# Editing a minibinder against SRP19

The target is SRP19 from Pleistophoridae, possibly just one domain of it: MSTFAIYPCHMNAALSHKHGRKYNKKLCTSNPTIQEMEKAAAALGLQFTLEDKKTHPKTPLDPGRIRFSKEYGRLTVIRGLKQEIEELRIVKVEKEIAKKENVKAKIGTTVFMPRTKKKKDEKKSKKNK

The starting binder has 66 residues: GSDSEERESIQRKNRALFLIILARLIARFLRARKRRKGSSGDDRDFREFLQEIREMYEEFKAEISQ

A model of the two together, with the target as the first chain:
């Protein structure tokens, strides 16, 4: 049974081929982490083996690689990982923006309808006695 | 399991993977068009999208026909 390994540098659009990129930049994304690659592979339902201690010699500070069965199409896997990583990044940004908007709306609502403020004030009064 | 059943399972996995990637690409394109502040899609953007799908499909065909 044959497998192939993908290191983060292989699909890093920020690197040249000399510095470790193995695939065309259109199949790559900027500075992928091994954690992002693992999450992407899991989200796609792929069977994989994570080797978090393996490091590519050209990128010694960037740990990890993921192995897939050669039964998968290599380019299909790379394209899927790139797209899913970029999607995960977009969703993360959208969640952070929504959290900020929700906090702002809740502060405004609290000014008009302060339903929980009385509990805090009562606790303070008891402790100051 | 028989070799024939195992090969069919592998093909199903690769087709499922391709379909998932395609669906996510379509969703991403539609989301990007919505974010252009309601401007109608440019024919150029749509043509580039179709070209990406075509390239993806040709790569998939080449991989499974090995």

The site is mostly helical. On the target, Leu44, Leu46 and Thr76 form a largely hydrophobic patch, Lys26, Arg79 and Lys82 supply positive charge, and Glu84, Glu86, Glu87 and Glu94 make an acidic stretch. The binder's first helix runs from the target's Glu71 to that stretch, while its second faces Arg79 and the segment from Gly73 to Thr76.

All structures and binding outcomes here are computed, not measured in a laboratory. Each trial edits the current lead, initially the starting binder, and is compared with it.

## Asn14Gly

What happens when the binder's Asn14, which hydrogen-bonds to the backbone of the target's Glu71, becomes glycine? The edit is predicted to be tolerated, ranking about the same, and the current lead stays. Gly14 only grazes the target's Tyr72, so the lost bond seems dispensable.

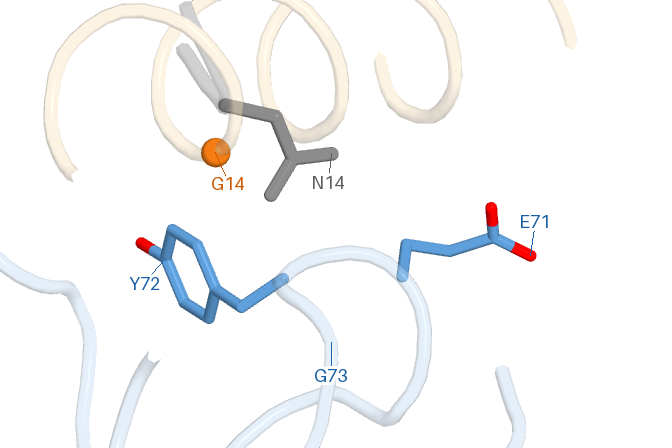
Asn14Gly beside Glu71, Tyr72 and Gly73, with the old side chain gray, the new one orange and target residues blue. These views use one predicted model apiece and draw its polar contacts as dashes; the description keeps to bonds found in a majority of the models.

## Leu17Trp and Glu63Ser

The binder's Leu17 rests against the target's Leu44, Leu46 and Thr76, while its Glu63 hydrogen-bonds to the target backbone from Arg74 to Thr76. How do tryptophan and serine compare? Together they rank worse and are dropped, with no reliable placement on the target. Crowding at 17 or lost bonds at 63 could be responsible.

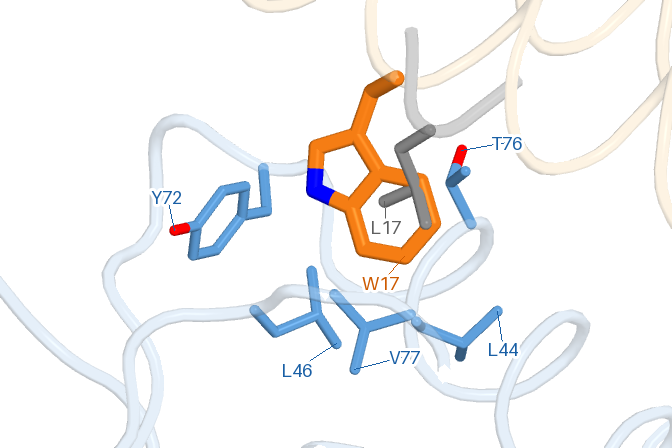
Leu17Trp with the target's Leu44, Leu46 and Thr76.

## Ile21Met

What does methionine do in place of the binder's Ile21, which lies against the target's Thr76 and Gly80? It is predicted to weaken binding, so isoleucine stays. The modelled complex is uncertain, but a longer side chain may fit poorly so near the target's helix.

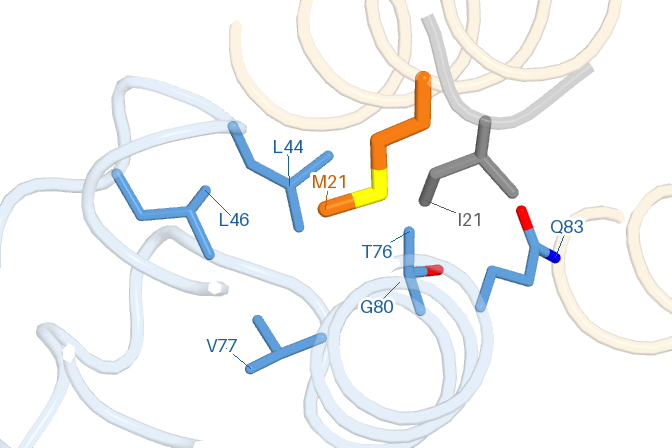
Ile21Met with the target's Thr76, Gly80 and Gln83.

## Glu59Lys

The binder's Glu59 forms a salt bridge with the target's Arg79. What if its charge is reversed? Predicted affinity is lower, and the edit is discarded. No dependable binding arrangement emerges, though repulsion from Arg79 is a plausible cause.

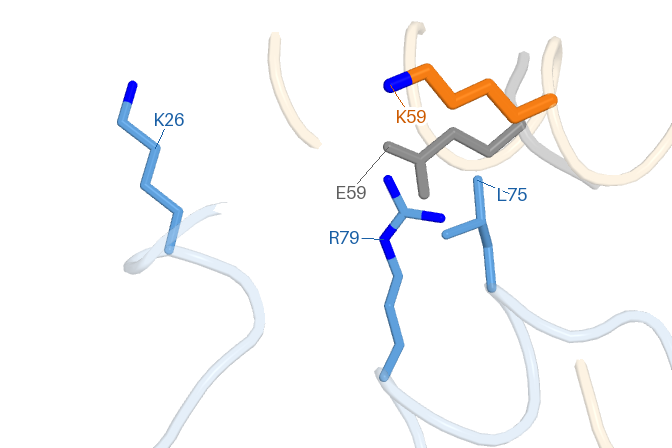
Glu59Lys with the target's Lys26, Leu75 and Arg79.

## Leu17Arg

How does arginine compare with the binder's Leu17 against the target's Leu44, Leu46 and Thr76? It ranks worse and is not kept. The binder's position becomes uncertain, perhaps because a long, charged side chain is costly to bury among leucines.

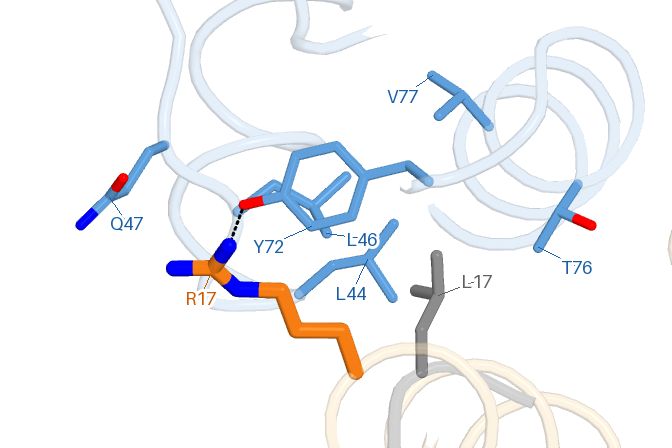
Leu17Arg with the target's Leu44, Leu46 and Thr76.

## Arg31Lys

The binder's Arg31 pairs with the target's Glu87. What changes with lysine? Predicted binding is essentially unchanged, and the current lead keeps arginine. Lys31 makes the same salt bridge, suggesting that either positive side chain serves.

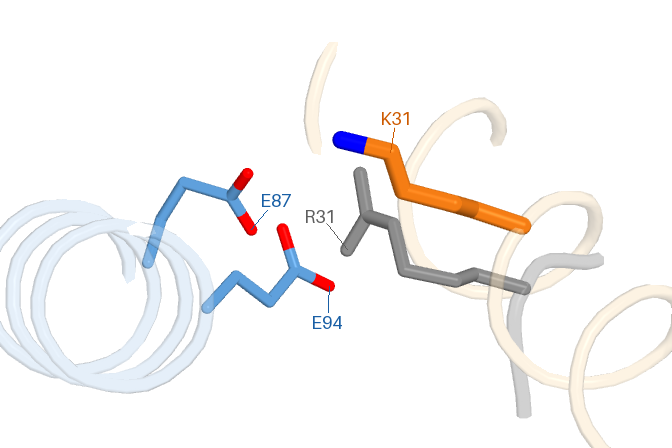
Arg31Lys with the target's Glu87 and Glu94.

## Glu63Asp

What comes of shortening the binder's Glu63, which bonds to the target backbone from Arg74 to Thr76? The edit is predicted to strengthen binding and joins the current lead. Asp63 keeps those hydrogen bonds and adds packing against Arg74. Backbone NH groups at the start of a helix welcome a carboxylate, and the shorter side chain may hold it there more steadily.

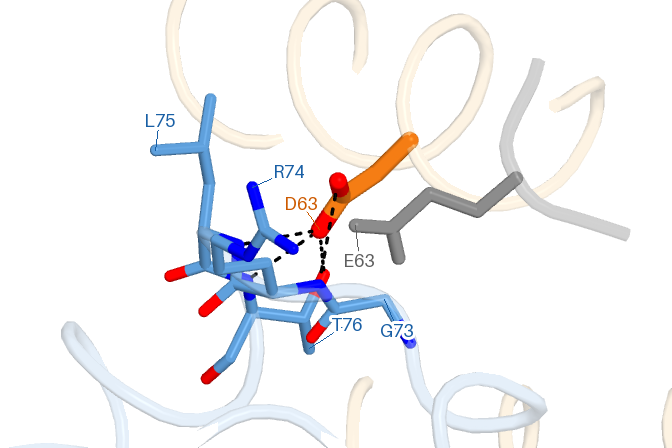
Glu63Asp with the target's Gly73, Arg74, Leu75 and Thr76.

## Ile21Tyr

The binder's Ile21 now touches the target's Thr76, Arg79 and Gly80. How does tyrosine fare there? It ranks far worse and is rejected. The complex cannot be modelled with confidence; as with methionine, lack of room is a reasonable guess.

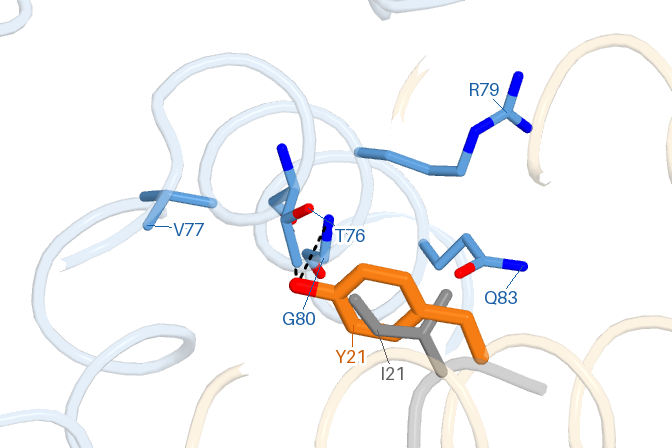
Ile21Tyr with the target's Thr76, Arg79 and Gly80.

## Leu17Phe

What about phenylalanine for the binder's Leu17, which contacts the target's Leu44, Leu46, Thr76 and Val77? Predicted affinity is lower, so leucine remains. No trustworthy placement results. Every replacement tried here is larger than leucine, which suggests that fit matters as well as hydrophobicity.

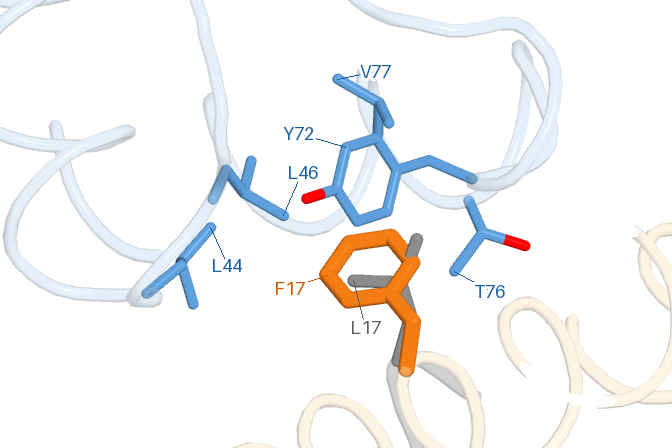
Leu17Phe with the target's Leu44, Leu46, Thr76 and Val77.

## Arg28Trp

The binder's Arg28 forms a salt bridge with the target's Glu86 but also sits near its positive Lys82. What does a neutral tryptophan do? It is predicted to be severely damaging and is dropped. With the complex unresolved, either lost charge pairing or added bulk could explain this.

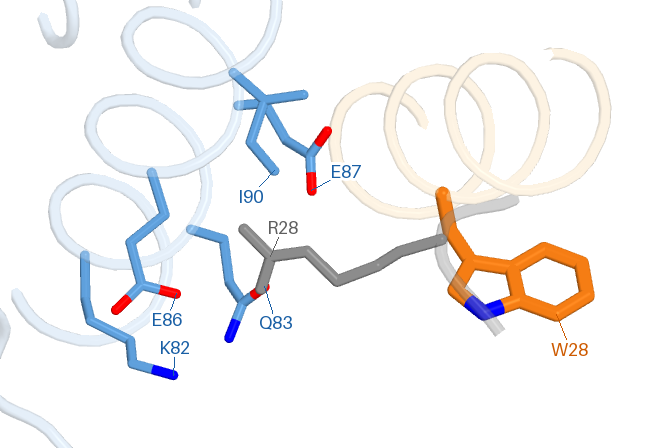
Arg28Trp with the target's Lys82, Glu86 and Glu87.

## Arg24Val and Asp63Glu

The binder's Arg24 pairs with the target's Glu84, and its Asp63 holds the backbone from Arg74 to Thr76. What follows from valine at 24 and a return to glutamate at 63? The pair ranks far worse, has no reliable placement and is discarded. Glutamate has already ranked below aspartate, and losing the Glu84 salt bridge may add to the cost.

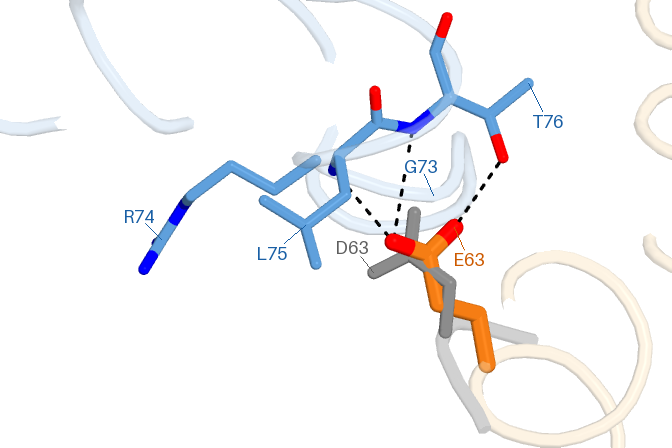
Asp63Glu with the target's Gly73, Arg74, Leu75 and Thr76.

## Ile21Thr and Ala32Gln

The binder's Ile21 meets the target's Thr76, Arg79 and Gly80, whereas its Ala32 has no steady partner. How do threonine and glutamine perform? They are predicted to be advantageous together, and both enter the current lead. Thr21 touches Gly80 and retains a hydrogen bond from its backbone to the target's Gln83, while Gln32 just brushes the target's Ile90. A smaller residue at 21 may let the helices settle, but neither edit is tested alone.

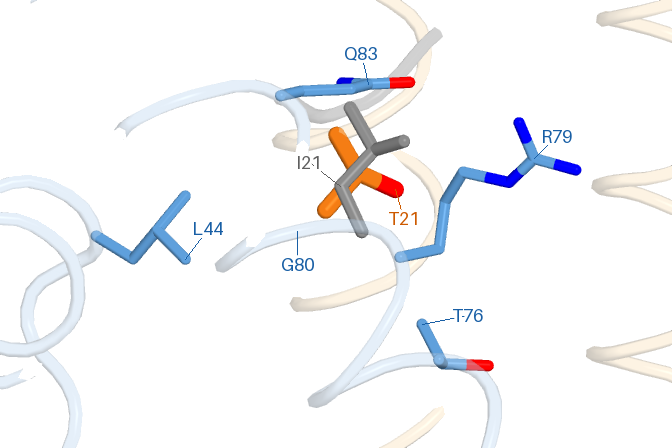
Ile21Thr with the target's Thr76, Gly80 and Gln83.

## Lys13Ser and Glu59Val

The binder's Lys13 pairs with the target's Glu71, and its Glu59 with the target's Arg79. What if they become serine and valine? The combination is predicted to weaken binding and is set aside. Ser13 hydrogen-bonds to Glu71, and Val59 touches Arg79 and neighbouring Leu75. The salt bridges are gone, but the cost cannot be assigned to either edit.

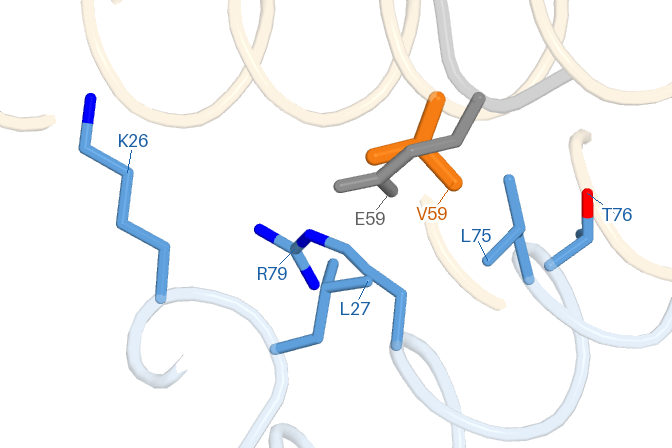
Glu59Val with the target's Leu27, Leu75 and Arg79.

## Ile10Ser

What does serine do in place of the binder's Ile10, which leans on the target's Glu71? Predicted affinity is higher, and the current lead takes the edit. Ser10 keeps the contact and adds a hydrogen bond to Glu71's backbone. A small polar group probably suits this charged neighbour better.

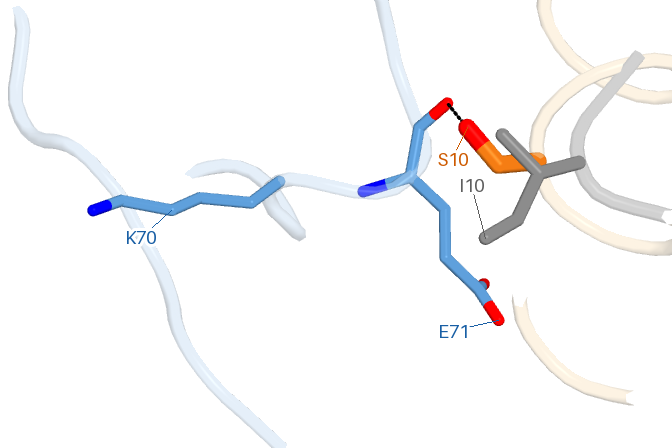
Ile10Ser with the target's Lys70 and Glu71.

## Glu59Ala

The binder's Glu59 touches the target's Leu27 and Leu75 besides pairing with Arg79. How does alanine compare? It ranks better and is carried forward. Ala59 contacts only Leu75, and the binder's Glu55 loses its salt bridges, but the binder's Leu17 and Ile20 gain packing against the target's Leu44. A small side chain may allow a closer fit that outweighs the lost charge pairs.

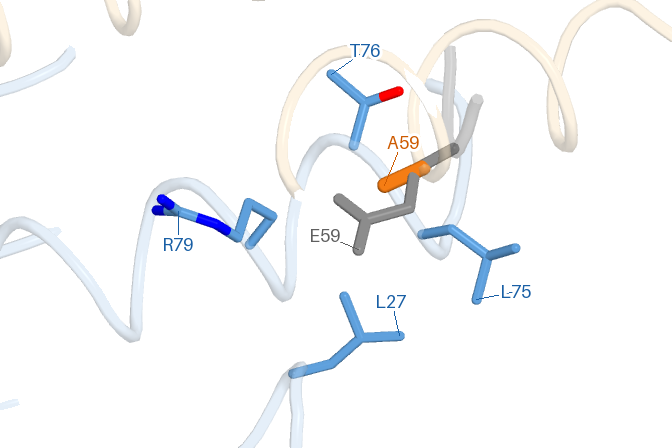
Glu59Ala with the target's Leu27, Leu75 and Arg79.

## Arg24Gln

What happens when the binder's Arg24, paired with the target's Glu84, becomes polar but neutral? The edit is predicted to weaken binding greatly, so arginine stays. Gln24 makes only glancing contact with the target's Leu44, Gln83 and Glu84. Along with the earlier valine variant, this points to a need for arginine's charge and reach.

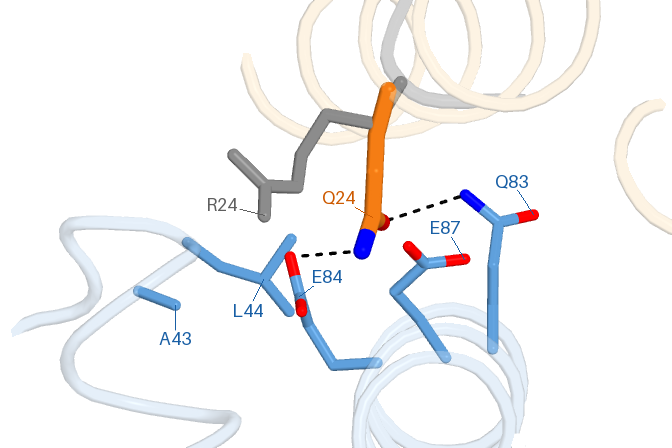
Arg24Gln with the target's Leu44, Gln83 and Glu84.

## Leu25Ala and Glu52Ser

The binder's Leu25 lies against the target's Gln83, and its Glu52 forms salt bridges with the target's Arg79 and Lys82. What if both shrink? The pair is predicted to strengthen binding and becomes part of the current lead. Ala25 scarcely reaches Gln83, Ser52 hydrogen-bonds to Arg79, and the binder's Asn14 and Leu17 gain contact with the target's Tyr72, although Ser10 loses its hydrogen bond. The binder may sit more snugly, but the edits' contributions cannot be separated.

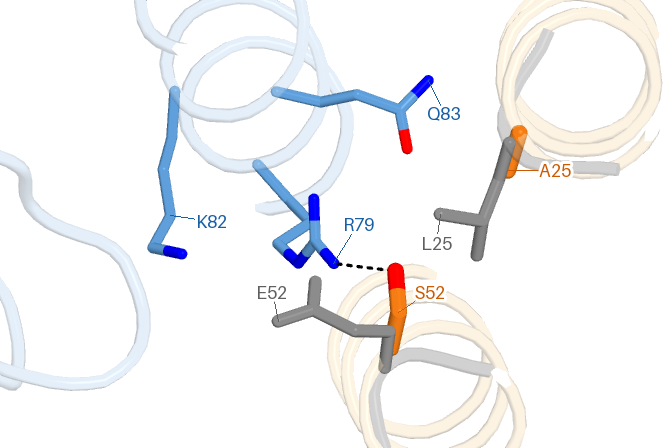
Glu52Ser and Leu25Ala with the target's Arg79, Lys82 and Gln83.

## The resulting design

The best design carries Ile10Ser, Ile21Thr, Leu25Ala, Ala32Gln, Glu52Ser, Glu59Ala and Glu63Asp. It ranks far better than the start, with a confidently predicted interface.

Its sequence is: GSDSEERESSQRKNRALFLITLARAIARFLRQRKRRKGSSGDDRDFREFLQSIREMYEAFKADISQ

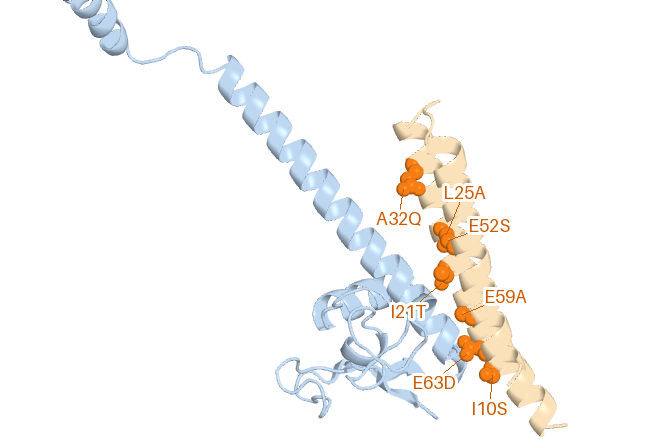
The final complex, with the target pale blue, the binder pale orange and side chains that differ from the start as orange spheres.

## What this target wants

The predictions favor leucine at binder position 17, against the target's Leu44, Leu46 and Val77, and aspartate at 63, bonded to the target backbone from Arg74 to Thr76. They also favor positive residues along the target's acidic stretch: arginine at 24 for Glu84, arginine at 28, now paired with Glu87, and arginine or lysine at 31.

Elsewhere they lean toward small side chains, namely serine at 10 and alanine at 59. Threonine at 21, alanine at 25 and serine at 52 fit that pattern, though each is supported only as part of a pair. The changes they argue against are larger residues at 17 or 21, neutral ones at 24, tryptophan at 28 and a positive charge at 59, beside the target's Arg79.